An arginine on one helix of the pyocin activator protein PrtN, from Variovorax paradoxus, lay at the centre of the site chosen for a nanobody, with other helices and a loop around it. Every structure here was computed, and every outcome was judged from those models rather than measured.

Target sequence: MTPSALDSSSFEALHMELREALEAKHGPLLGGRALVTSMGHNTSAGLRQAQKRGQVPVALFNLPNRRGYFALTSDVAAWLARARLTGAPASKKGQPIETS

Starting nanobody, numbered sequentially rather than by an antibody scheme: QVQLVESGGGPVEAGGSLRLSCAASGRTLSIYDVAWFRQAPGKEREFLSVLFPGGSSVSIADSVKGRFTMSRDPAKITVYLQMNGLKPEDTAVYYCAAVLKPNYRSYRDPSRWDDWGQGTQVTVSS

Predicted complex (target, then binder):
């Protein structure tokens, strides 16, 4: 059972608030350590394994001549807003990403 | 729980195109993770594509990359799967699925998804 009374207007308001705050700090693009940490991982290798397994809840992409994954800050903000409004944690720090 | 209805399936000749639709009865899907799966006869359900909230977050399976695209029509509260260059191998029942509460299971795993449509048949003739 979903425990939330989440509606589109509450989501849109929080998404805009989070997007503005995060974009002010990081710009429209998240990469590197900021992305890894925002997704609840300790290392870029951990994030990469989660992406390979289909466990990352936002779209990740590469840029030419840039190392590692990127996400739109707006997309991360949207994910955080939904997590906040449904009562789910955004991510678990130290969550293992194992093959076994 | 949300009730999902797929439409747009049917017969099509190889090389043709179809657009499948997925809608929830009386509510928006804009805040849900929404995915398309398909199941060919005698096969397991196969993940095709996922659209995350926020409007631009799409991941698509390698097997259909370049041929299938997923999108949303906010005005109609509808999620689409555009299928181009259809092949006989694409013949299957196509399902949409949705989940509201974030979780950490693979989006490729059918168990990640709380709500499913009844499916729509796509049949590609050679």
């Amino acid at each position: 059972m979903t425990p939330s009374a989440l509606d589109s207007s509450s989501f849109e308001a929080l998404h805009m608030e989070l997007r503005e705050a995060l974009e002010a700090k990081h710009g429209p693009l998240l990469g590197g350590r900021a992305l890894v940490t925002s997704m609840g991982h300790n290392t870029s290798a951990g994030l990469r394994q989660a992406q390979k397994r289909g466990q990352v809840p936002v779209a990740l992409f590469n840029l030419p001549n840039r190392r590692g994954y990127f996400a739109l800050t707006s997309d991360v903000a949207a994910w955080l807003a939904r997590a906040r409004l449904t009562g789910a944690p955004a991510s678990k720090k130290g969550q293992p990403i194992e093959t076994s | 729980q949300v009730q999902l209805v797929e439409s747009g399936g049917g017969p099509v000749e190889a090389g043709g195109s179809l657009r499948l639709s997925c809608a929830a009865s009386g509510r928006t899907l804009s805040i849900y993770d929404v995915a398309w799966f398909r199941q060919a006869p005698g096969k397991e359900r196969e993940f095709l594509s996922v659209l995350f909230p926020g409007g631009s977050s799409v991941s698509i399976a390698d097997s259909v990359k370049g041929r299938f695209t997923m999108s949303r029509d906010p005005a109609k509260i509808t999620v689409y799967l555009q299928m181009n260059g259809l092949k006989p191998e694409d013949t299957a029942v196509y399902y949409c699925a949705a989940v509201l509460k974030p979780n950490y299971r693979s989006y490729r795993d059918p168990s990640r998804w709380d709500d499913w449509g009844q499916g729509t048949q796509v049949t590609v003739s050679s």

That arginine, Arg82, formed a salt bridge with the binder's Asp33 and also met its Ile31, Pro53 and Pro102. The binder's CDR2 reached target Pro57, Val58 and Asp75, while CDR3 ran along target Lys52 to Gly54.

## Ser57 and Pro102

The model suggested that p.Ser57Gly with p.Pro102Ile greatly hindered recognition of the target. In CDR2, Ser57 had hydrogen-bonded to target Asp75; in CDR3, Pro102 had rested against target Arg82, Ala83 and Thr86. The mutant could not be placed reliably. Losing a hydroxyl or a loop-stiffening ring could have been responsible.

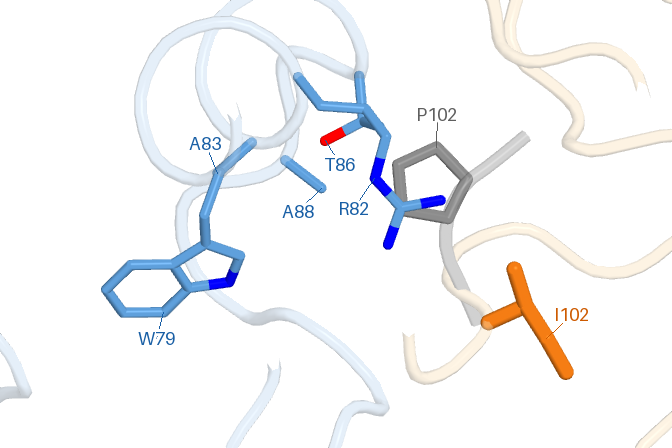
The p.Pro102Ile site near target Arg82, Ala83 and Thr86, with the old side chain gray, the new one orange and target residues blue. Only one of the repeated predictions is pictured each time, with dashes for its possible hydrogen bonds; a bond that most other predictions lack is treated as absent in the text.

## Ser30 and Arg108

The predicted verdict on p.Ser30Asn with p.Arg108Trp was improved binding. In CDR1, Ser30 had only grazed target Ser8, whereas Asn30 hydrogen-bonded to it. In CDR3, Arg108 had bonded to the backbone of target Lys52 and Arg53, whereas Trp108 lay against Arg53 and Gly54. An indole may suit this basic stretch better than another positive charge, although neither substitution was tested alone. Both were kept.

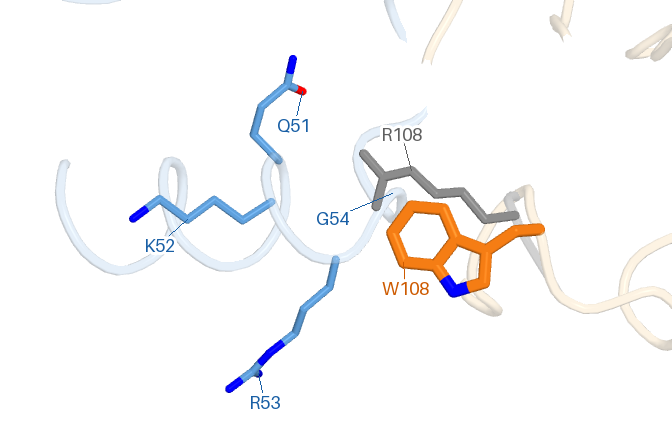
The p.Arg108Trp site beside target Lys52, Arg53 and Gly54.

## Val99

With p.Val99Gly, the binder was expected to bind about as strongly as the best design so far. Valine and glycine at this CDR3 position both merely brushed target Arg82, so there was little contact to lose. Valine stayed.

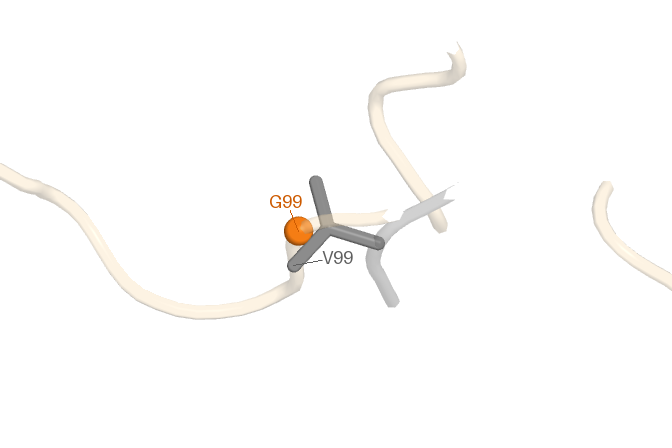
The p.Val99Gly site, with no target residue near enough to draw.

## Leu100 and Tyr104

Predicted binding dropped sharply with p.Leu100Tyr and p.Tyr104Leu, both in CDR3. Leu100 had touched target Thr86, while Tyr104 had lain along target Ser91 to Lys93 and bonded through its backbone to Gln55. No dependable complex emerged, so neither substitution could be singled out.

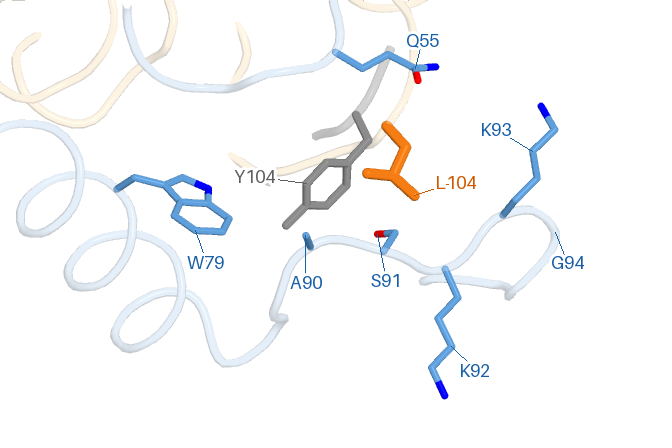
The p.Tyr104Leu site near target Gln55 and Ser91 to Lys93.

## Phe52 and Ser56

Modelling indicated that p.Phe52Ser with p.Ser56Asp in CDR2 severely weakened recognition. Phe52 had covered target Pro57, Val58 and Ala59, and Ser56 had hydrogen-bonded to target Asp75. The mutant found no convincing position, plausibly because it uncovered a hydrophobic patch, brought like charges together, or both.

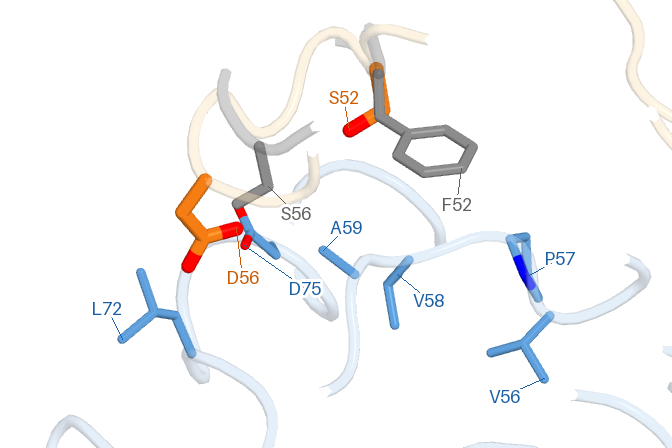
The p.Phe52Ser and p.Ser56Asp mutant laid onto the earlier pose, near target Pro57 to Ala59 and Asp75.

## Ser56 and Ser106

For p.Ser56Asp with p.Ser106Asp, the computed verdict was much worse binding, again without a trustworthy pose. Ser56 had bonded to target Asp75, and Ser106 in CDR3 to the backbone of target Arg53. Aspartate normally cannot donate a hydrogen bond, so it may have failed to replace either hydroxyl.

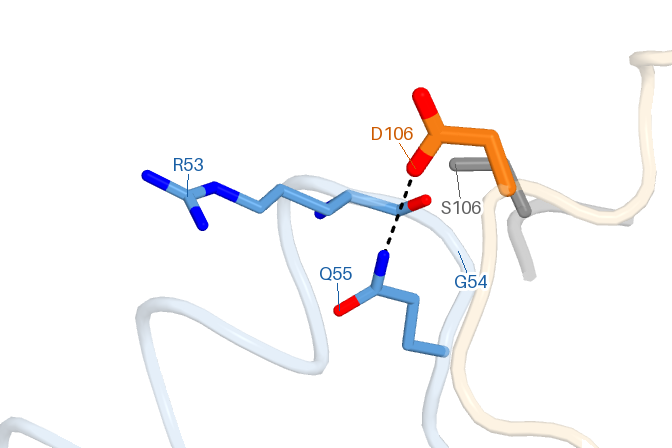
The p.Ser106Asp site beside target Arg53, Gly54 and Gln55.

## Tyr104

Given p.Tyr104Pro, the binder was predicted to bind more strongly. Proline gave up the contacts with target Ser91 to Lys93 but retained the backbone bond to Gln55. Elsewhere, the binder's Ile31 met target Arg82, its Lys101 bonded to the backbone of Thr86, and its Tyr107 touched Gln55. The aromatic ring was evidently dispensable, and the mutant became the best design so far.

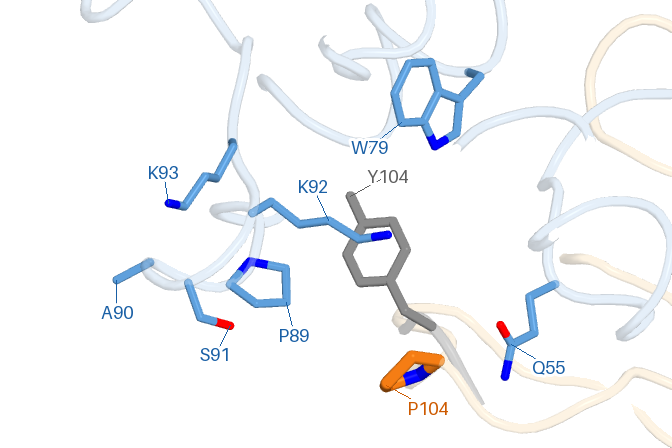
The p.Tyr104Pro site near target Gln55 and Ser91 to Lys93.

## Tyr107

Modelled binding fell steeply with p.Tyr107Asn in CDR3. Asparagine still hydrogen-bonded to the backbone of target Gly54 and Val56, but lost the ring's close fit against Gly54, Gln55 and Val56. Other contacts shifted too, and the binder's Asn30 lost a bond it had by then formed with target Glu12. Hydrogen bonds apparently could not replace aromatic surface here.

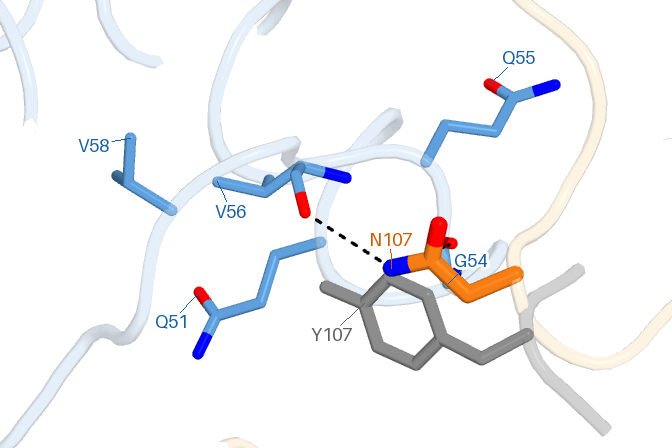
The p.Tyr107Asn site against target Gly54, Gln55 and Val56.

## Ser56 and Ser57

The model suggested that p.Ser56Asn with p.Ser57Asp greatly impaired recognition. Asn56 lost the serine's bond to target Asp75 and found no lasting partner. Asp57 pressed against target Ala59, which Ser57 now only skimmed, but also brought negative charge near Asp75. Every replacement of Ser56 had fared badly, though always alongside another substitution.

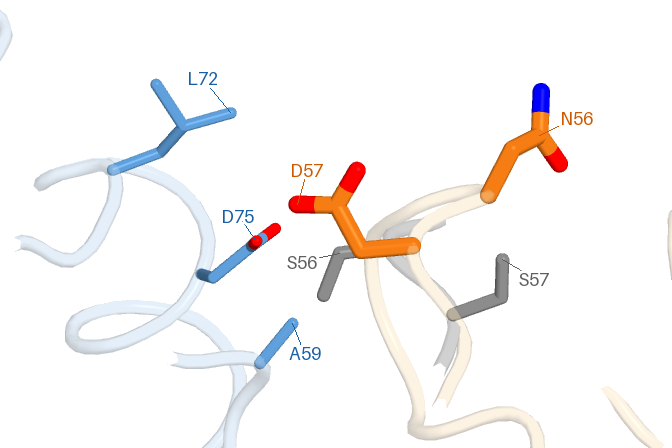
The p.Ser56Asn and p.Ser57Asp sites near target Ala59, Leu72 and Asp75.

## Pro104

The predicted verdict on p.Pro104Gly was better binding. Glycine lost the backbone bond to target Gln55 and scarcely reached that residue. The binder's Ile31 gained contact with target Leu6 as its Leu100 lost it, and its Tyr107 left Gln55. These contacts did not explain the gain; glycine's flexibility may have let CDR3 settle more comfortably. The substitution was carried forward.

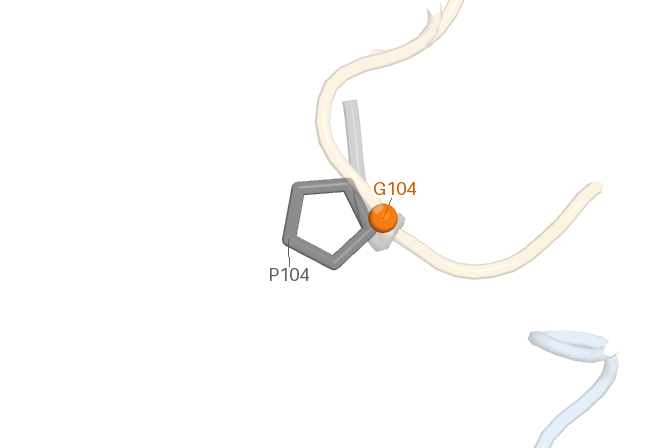
The p.Pro104Gly site, with no target residue close enough to show.

## Asn103

With p.Asn103Leu, the binder was expected to bind less strongly than the best design so far. Neither residue at this CDR3 position held a lasting contact with the target. The binder's Phe52 lost touch with target Ala59, suggesting an indirect effect, but the cause remained unclear.

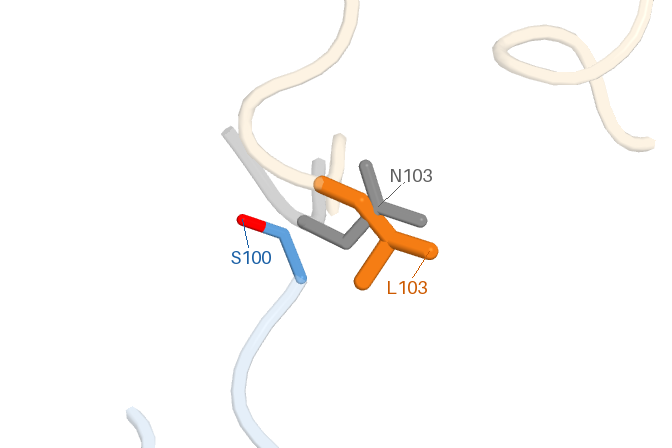
The p.Asn103Leu site near target Ser100.

## Gly104

Predicted binding dropped with p.Gly104Ser. Serine restored the backbone bond to target Gln55, yet the binder's Lys101 parted from target Thr86 and its Phe52 from Ala59. The loop's conformation therefore seemed to matter more than this local bond.

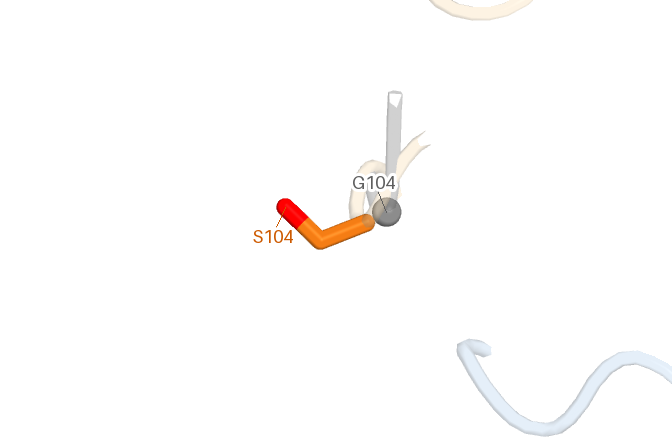
The p.Gly104Ser site, with no target residue within drawing range.

## Leu100

According to the model, p.Leu100Thr left recognition essentially unchanged. Leucine's contact with target Thr86 gave way to a bond from the threonine backbone to Arg82. The binder's CDR1 gained bonds to target Ser4 and Ser8, but its Ile31 left Leu6 and its Pro102 left Arg82. Gains and losses apparently balanced, and leucine stayed.

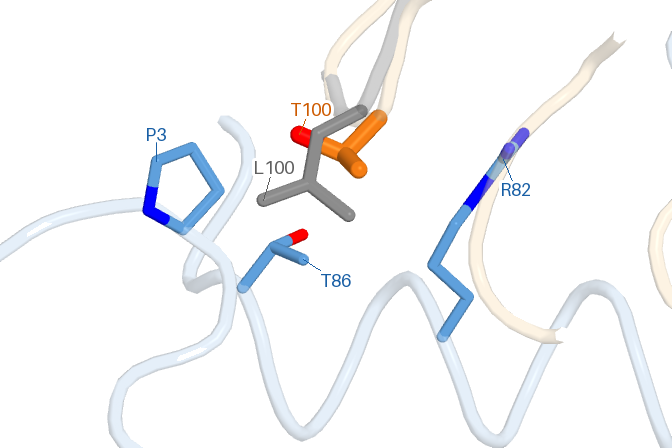
The p.Leu100Thr site near target Pro3, Arg82 and Thr86.

## Val58 and Pro102

For p.Val58Asn with p.Pro102Tyr, the computed verdict was far worse binding. In CDR2, Asn58 largely lost the valine's contact with target Ala59. Tyr102 abandoned target Arg82, where proline had rested, to touch Pro57 and bond to the backbone of Gln55. The binder's Lys101 also lost its bond to target Thr86. Either substitution could have displaced a useful nonpolar contact.

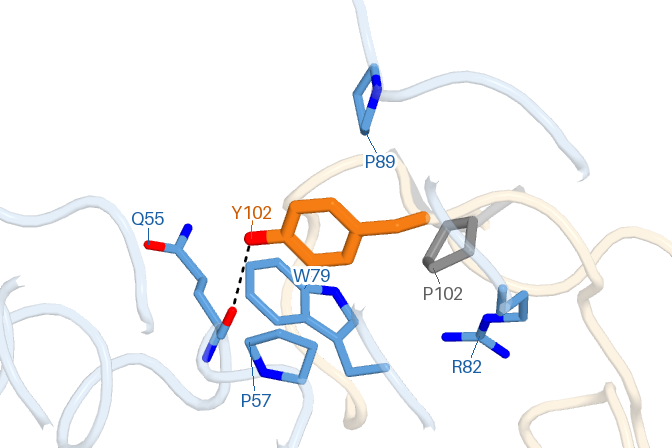
The p.Pro102Tyr site among target Gln55, Pro57, Trp79 and Arg82.

## Pro53

Given p.Pro53Asn in CDR2, the binder was predicted to bind about equally well. Proline had nestled against target Phe11 and Arg82. Asparagine left Phe11 but stayed against Arg82, hydrogen-bonding to it and to the backbone of Ala78. Polar contacts seemed a fair exchange for nonpolar ones, and proline was retained.

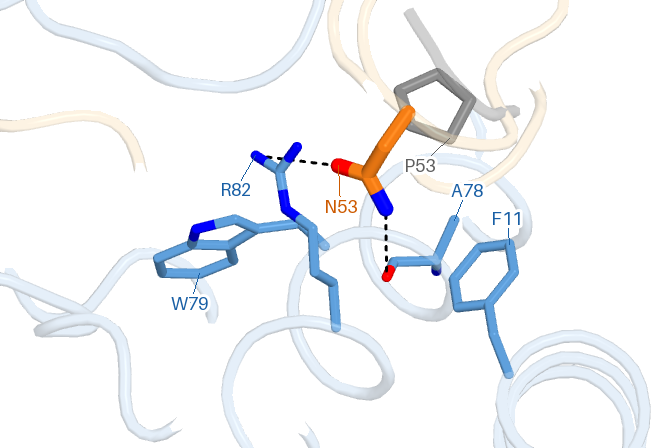
The p.Pro53Asn site beside target Phe11, Ala78 and Arg82.

## Asn30 and Leu100

Modelled binding declined with p.Asn30Gln and p.Leu100Glu. Gln30 kept the asparagine's bond to target Glu12, added one to Ser8 and touched Phe11. Glu100 stayed against target Thr86 and bonded through its backbone to Arg82. The binder's Phe52 lost target Ala59, but the contacts otherwise offered little explanation.

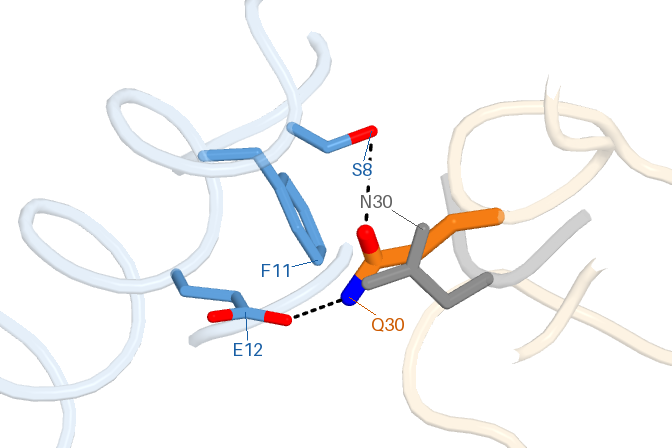
The p.Asn30Gln site beside target Ser8, Phe11 and Glu12.

## The resulting design

The best design overall carried p.Ser30Asn, p.Tyr104Gly and p.Arg108Trp. It was predicted to bind far better than the starting nanobody, through a confidently modelled interface.

Final sequence: QVQLVESGGGPVEAGGSLRLSCAASGRTLNIYDVAWFRQAPGKEREFLSVLFPGGSSVSIADSVKGRFTMSRDPAKITVYLQMNGLKPEDTAVYYCAAVLKPNGRSYWDPSRWDDWGQGTQVTVSS

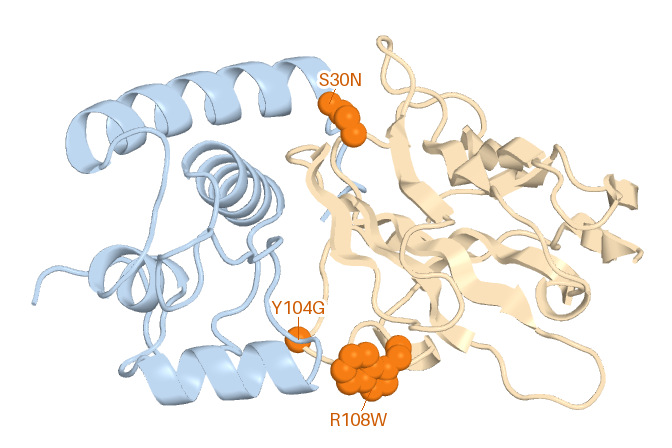
The whole final complex, with the target pale blue, the binder pale orange and side chains that differ from the start as orange spheres.

The predictions favored a binder that surrounded target Arg82 with an acidic Asp33 and compact nonpolar residues at 31, 53 and 102, although asparagine served equally at 53. They favored aromatic binder residues along the target's loop: Phe52 over Pro57 to Ala59, Tyr107 against Gly54 to Val56, and Trp108 against Arg53 and Gly54. Small hydroxyls at binder positions 56 and 106 met target Asp75 and the Arg53 backbone, while binder Asn30 and framework Lys76 engaged target Glu12. Glycine did best at binder position 104.

The clearest change to avoid was exchanging the binder's Tyr107 for a small polar residue, followed by leucine at 103 or serine for Gly104. Paired substitutions also cautioned against acidic residues facing target Asp75, loss of the binder's Phe52 and larger side chains at its position 102. Extra hydrogen bonds alone did not reliably improve predicted binding.